A helical minibinder against a molybdopterin synthase sulfur carrier subunit

A phenylalanine on a beta strand marks the site considered here on the cyanobacterial molybdopterin synthase sulfur carrier subunit. Around it lie small nonpolar side chains, polar loops and a short helix. The binder, 71 residues long, meets this surface with two helices. All structures and binding effects described here are inferred by computation, and none has been observed experimentally.

Target sequence: MQQSSGSITVRLFAALREQAGWDQRSWPLTSGANALSVWQALGFGDAIPDGTRVAINQEFESPRQQLQQGDELAFLPPISGG

Starting binder sequence: MSRRRRTPEEIVSRIVFRALLIIDETLSRIAERMGGRSRRAERFYNRRMRLAIKILSELLDEAKRFLRRLQ

The predicted pose of the binder on its target:
Amino acid sequence: MQQSSGSITVRLFAALREQAGWDQRSWPLTSGANALSVWQALGFGDAIPDGTRVAINQEFESPRQQLQQGDELAFLPPISGG
Amino acid sequence: MSRRRRTPEEIVSRIVFRALLIIDETLSRIAERMGGRSRRAERFYNRRMRLAIKILSELLDEAKRFLRRLQ
Repeated sequence: MQQSSGSITVRLFAALREQAGWDQRSWPLTSGANALSVWQALGFGDAIPDGTRVAINQEFESPRQQLQQGDELAFLPPISGG
Repeated sequence: MSRRRRTPEEIVSRIVFRALLIIDETLSRIAERMGGRSRRAERFYNRRMRLAIKILSELLDEAKRFLRRLQ
């Protein structure tokens, strides 16, 4: 029974890509997950820094928007401070 | 995609994001020719990609404000 959870695709740009060592990967989707919870699970910190943009399926969205199976989640850091 | 028609704001958002994907790919290819994982290549990619994100995000925000005034 390995169909118990879905997945999303996480895409990183700029310094986030450098920090993580990857630009895109599959990520397990947990119940109630949103961009903030994924950010925390990736080890980037407790909060998404001001100026960092979140996109879901190529549309900029609130970090609190709930994710669904098959979503593409992107984090785009600001020019500074990031 | 959903059967719902996209609003003008949604269309512009998708265009901006797709432009960022093209810029990311282009900068990545240039960085690879500069030595890939070298310090210089990574700095080149990061500085330009962050600038692209800033410029296009600001453009998107301005476009959205303008579109809302037309309604």

Substitutions are always in the binder, and each mutant is compared with the parent sequence, the best design up to that point.

E10->P is predicted to be harmful, leaving no reliable bound arrangement. It removes a glutamate from beside the target's like-charged E59, but proline lacks a backbone hydrogen-bond donor, and disturbance of the first helix may outweigh that relief.

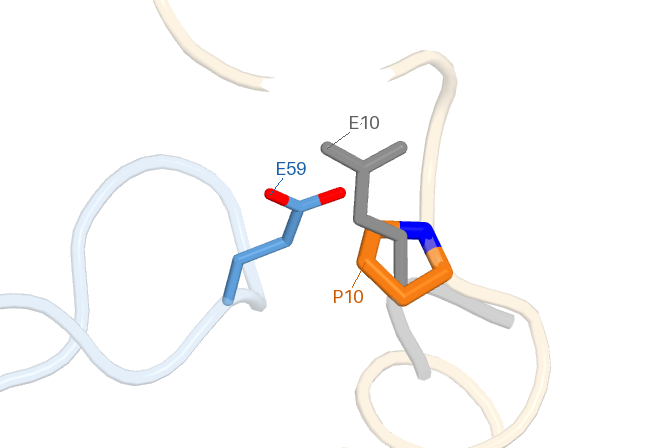
E10->P near the target's E59, with the old side chain in gray, the new one in orange and target residues in blue. In every panel, a dashed line is a polar contact in that particular model; a bond that most other predictions lack is treated as absent in the text.

With R14->F, D24->S, E42->D and L60->M, computed binding goes down sharply. In the parent sequence, R14 rests on the target's Q58, E42 on its E18 and L60 on its F60, while D24 forms a salt bridge with its R17. Serine cannot keep that charge pair, but the mutant's placement is too uncertain to single out a cause.

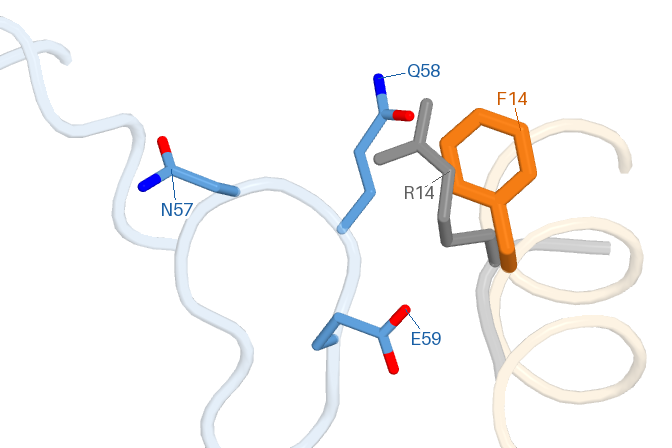
R14->F with the target's N57, Q58 and E59.

The mutant carrying E42->R, Y45->W, R50->F and I53->Y is predicted to bind far worse and finds no dependable position. Bulky rings replace second-helix residues that lie against the target's A14, R17, I79 and L76, so crowding is one possible explanation.

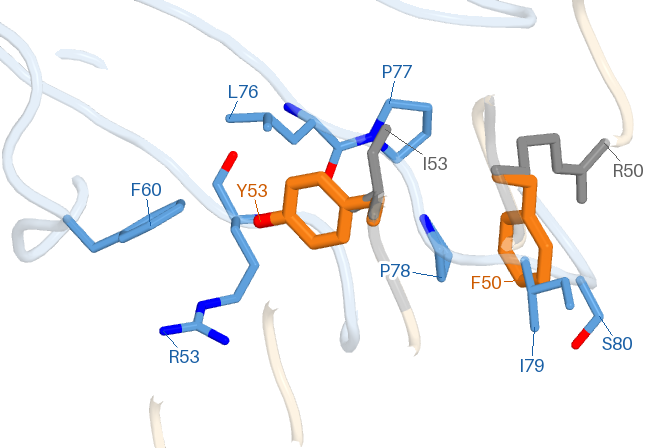
R50->F and I53->Y, overlaid on the parent's pose, with target residues including L76 and I79.

E10->D, F17->L and Y45->F bring a large predicted loss, with no well-defined complex. The binder's F17 sits among the target's F13, A55, Q58, A74 and L76, a patch that leucine may fill less well. Phenylalanine at 45 also lacks the hydroxyl with which tyrosine can hydrogen-bond to the backbone of the target's A14.

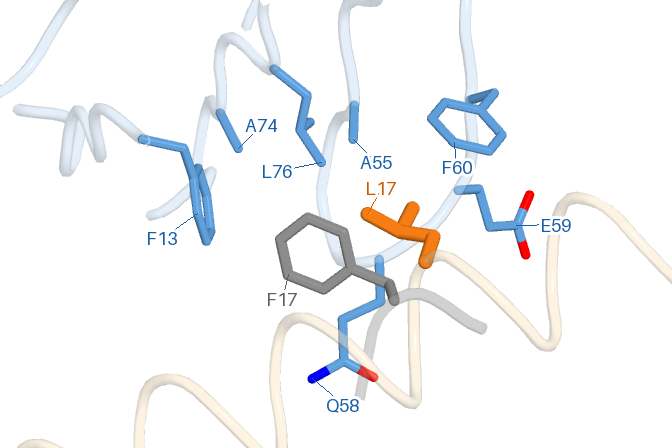
F17->L with target residues including F13, A55, A74 and L76.

Computed binding also falls steeply with L20->N, N46->S and R50->Q, and the binder's location becomes uncertain. L20 only grazes the target's F13, F60 and L76, but asparagine puts a polar group beside those nonpolar residues. The other substitutions shorten side chains that reach the target's A15, E18 and I79.

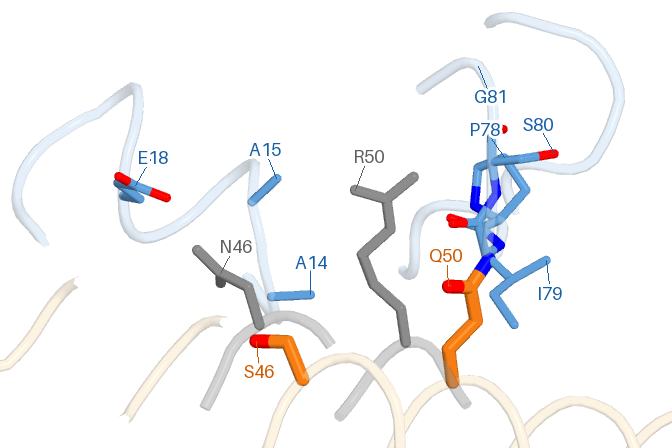
R50->Q and N46->S, overlaid on the parent's pose, with target residues including A15, E18 and I79.

F17->I alone is predicted to be very harmful. No trustworthy complex emerges, but the loss belongs to this one position. Isoleucine is still hydrophobic, which suggests that the patch beside the target's F13 needs the reach and flat face of a ring.

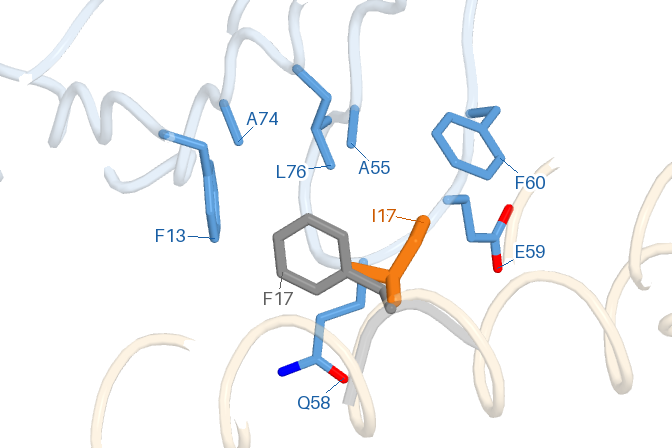
F17->I with target residues including F13, Q58 and L76.

R14->Q, R18->I and Y45->E together are predicted to bind more weakly, with no settled position on the target. Both arginines contact the target's Q58 in the parent sequence, and isoleucine cannot reproduce R18's hydrogen bond. Glutamate at 45 gives up a ring lying against the target's A14 and R17.

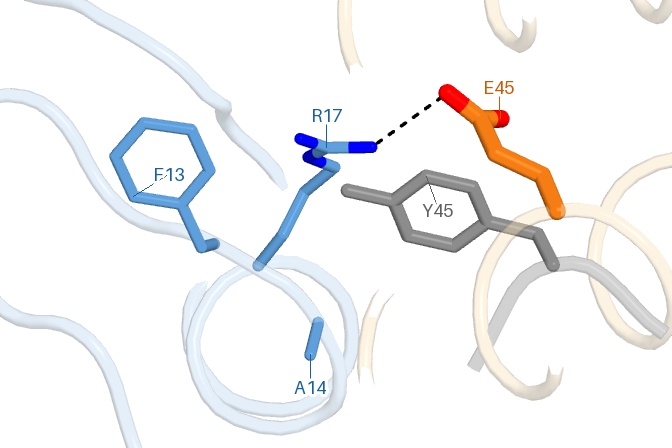
Y45->E with the target's F13, A14 and R17.

N46->V gives a predicted gain and enters the parent sequence. Asparagine hydrogen-bonds to the target's E18 and A15 backbone, whereas valine simply nestles against both residues. Elsewhere, the binder's R14 gains a hydrogen bond to the target's Q58, and Y45 and R50 reach the target's E18 and P78. A compact nonpolar group may seat the second helix better than the polar bonds do.

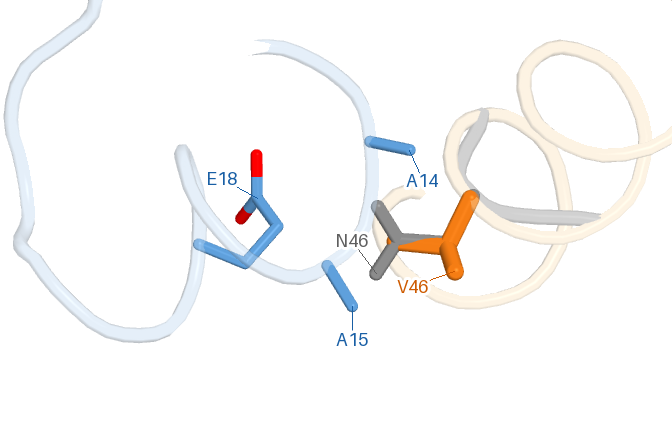
N46->V with the target's A14, A15 and E18.

Combining R6->Y, E10->D, V16->L and D61->F is predicted to bind much worse. The salt bridges from R6 to the target's E59 and from D61 to its R53 disappear, and neither new ring nor the leucine finds a lasting contact. Aspartate keeps the like charge near E59. The binder's R14 now pairs with E59, but S13 and R14 lose their hydrogen bonds to that target loop.

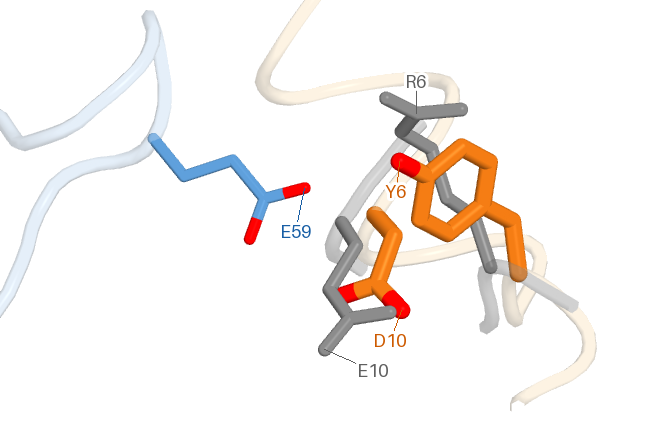
E10->D and R6->Y near the target's E59.

With F17->Y, M49->S and R50->E, computed binding goes up, and all three are carried forward. Tyrosine keeps most of the phenylalanine's contacts, trades the target's L76 for F60 and hydrogen-bonds to its E72. Serine retains contact with the target's A14 but not F13. Glutamate stays against the target's P78 and I79 and hydrogen-bonds to both the side chain and backbone of its S80. The added polar contacts may explain the gain, although their shares cannot be separated.

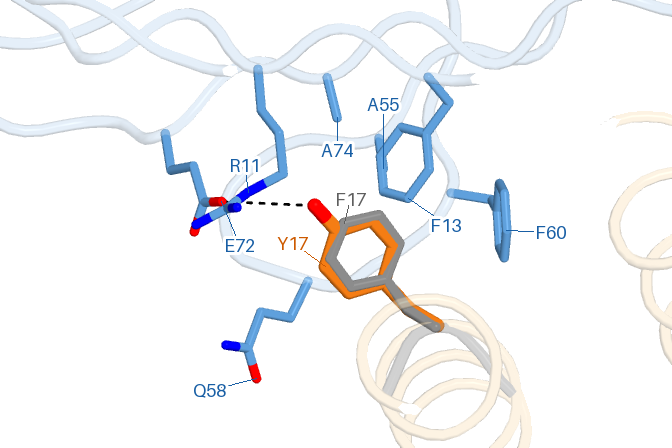
F17->Y with target residues including F13, F60 and E72.

Y17->W, L21->M, E42->Q and E50->K produce a large predicted loss. Tryptophan still covers the central patch but loses the target's E72 and F60, while lysine abandons its S80 and touches only I79. Methionine preserves leucine's contacts with the target's R11 and F13, and glutamine hardly reaches its E18. The substitutions at 17 and 50 thus look the likelier causes.

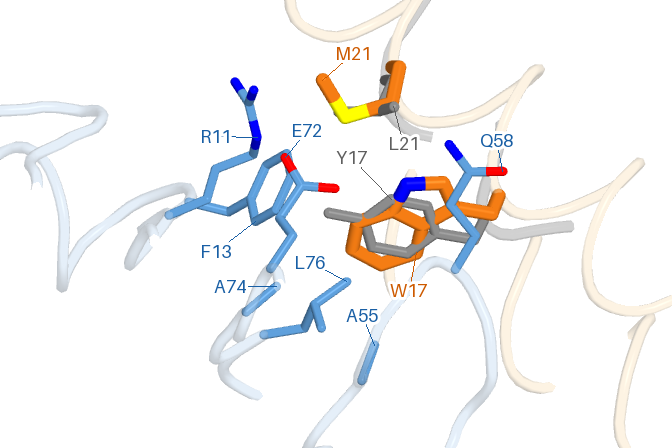
Y17->W and L21->M with target residues including R11, F13 and E72.

The mutant with R6->N, Y17->N and R37->K is predicted to bind far more weakly. Of the tyrosine's partners on the target, asparagine keeps only Q58, again suggesting that this position needs a ring. Salt bridges from R6 to the target's E59 and from R37 to its E18 are lost too.

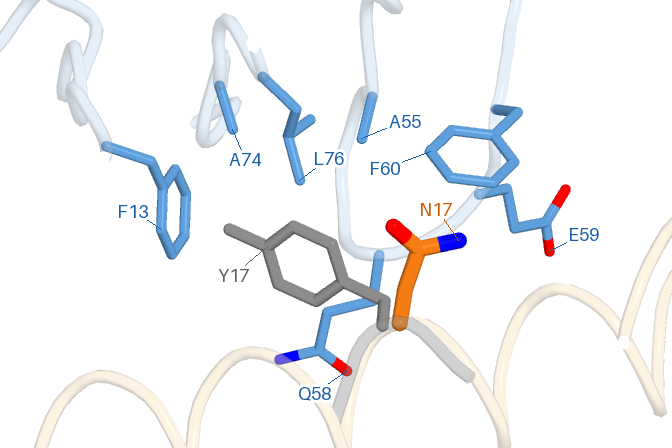
Y17->N with target residues including F13, Q58 and F60.

R37->G is predicted to be harmless but no improvement, so the parent sequence keeps its arginine. Glycine removes the salt bridge between this binder loop and the target's E18, which therefore seems to contribute little.

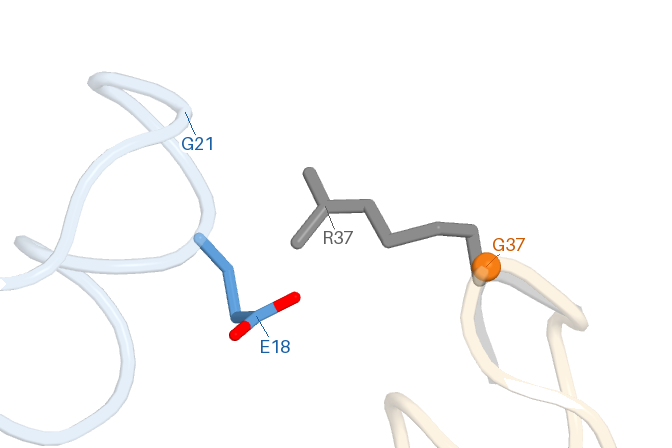
R37->G with the target's E18 and G21.

S13->D, R18->K and L60->P send computed binding far down. Aspartate retains serine's hydrogen bond to the backbone of the target's F60 but brings negative charge against its E59. Lysine touches the target's Q58 without arginine's hydrogen bond. Proline still meets the target's F60, yet may distort the second helix.

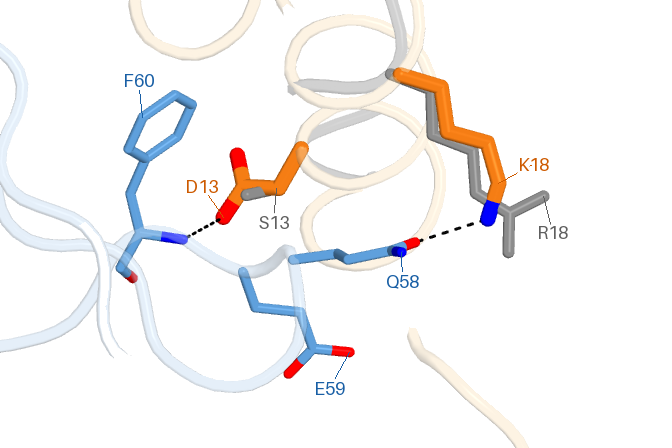
S13->D and R18->K with the target's Q58, E59 and F60.

S2->P, I11->L, E42->R and K64->L are together predicted to be helpful, and this mutant becomes the parent sequence. Positions 2, 11 and 64 have no persistent target contact before or after. Arginine at 42 only brushes the target's E18, so any benefit there probably comes from removing a like charge. The binder's R14 gains a salt bridge to the target's E59, while Y17 loses its hydrogen bond to E72, which is evidently dispensable here.

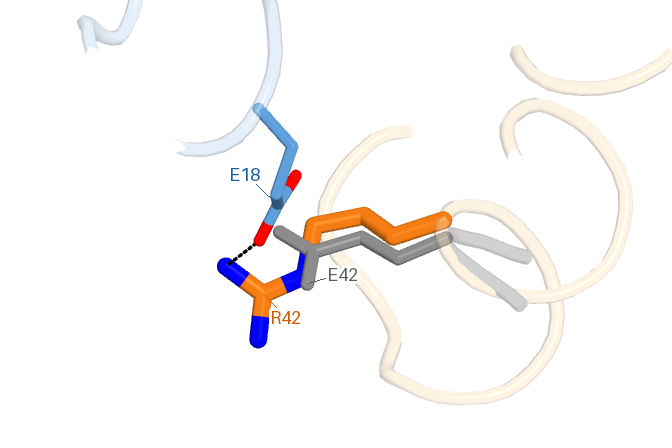
E42->R near the target's E18.

R14->Q alone is predicted to bind worse. Arginine hydrogen-bonds to the target's Q58 and N57 backbone and pairs with its E59, whereas the shorter, neutral glutamine scarcely reaches this loop. Length and positive charge both appear useful.

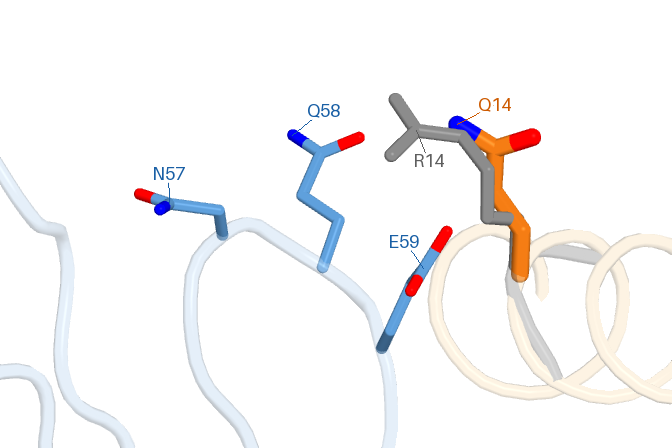
R14->Q with the target's N57, Q58 and E59.

S13->R, K54->P and L60->M yield a predicted loss. The new arginine forms a salt bridge with the target's E59, but the binder's R6 loses its own, and hydrogen bonds from R14 to the target's Q58 and from E50 to its S80 backbone vanish. Proline and methionine keep their predecessors' contacts with the target's I79 and F60, though proline may strain the helix.

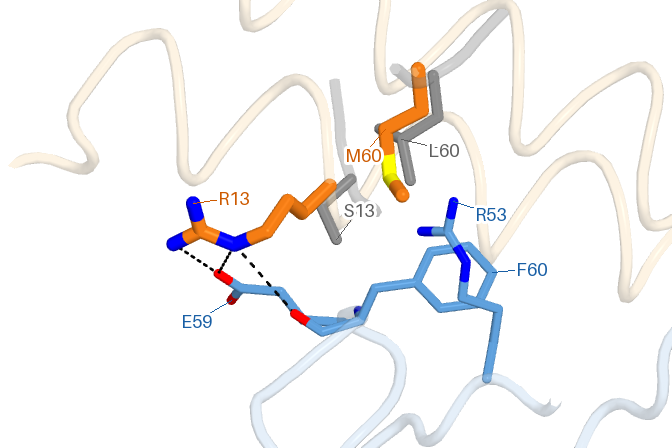
S13->R and L60->M with the target's R53, E59 and F60.

The best design carries S2->P, I11->L, F17->Y, E42->R, N46->V, M49->S, R50->E and K64->L. It is predicted to bind far better than the starting binder, with a confidently modelled interface.

Final binder sequence: MPRRRRTPEELVSRIVYRALLIIDETLSRIAERMGGRSRRARRFYVRRSELAIKILSELLDEALRFLRRLQ

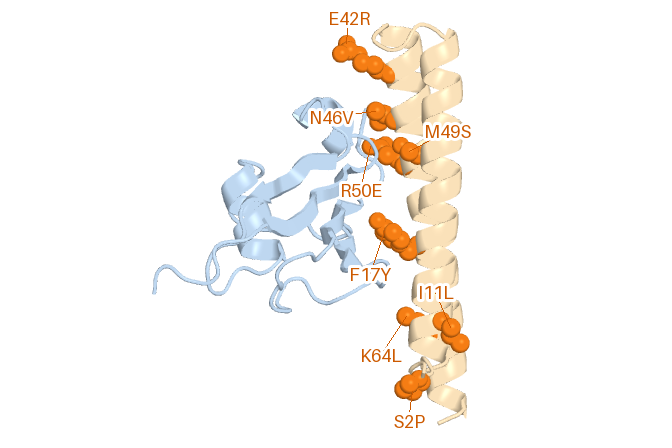
The final complex, with the target in pale blue, the binder in pale orange and side chains that differ from the start as orange spheres.

For this target, the predictions favor a tyrosine or phenylalanine at binder position 17 over the patch around the target's F13, an arginine at 14 against its N57 to E59 loop, and a valine at 46 against its A15 and E18. Single substitutions support the importance of these three positions. Less directly, the predictions favor glutamate at 50 by the target's S80, no negative charge at 42 by its E18, tyrosine at 45 by its A14, and keeping the salt bridges of binder residues R6, D24 and D61. They disfavor an aliphatic or small polar residue at 17, several added bulky rings on the second helix, further negative charge beside the target's E59, and proline at the helical positions tried.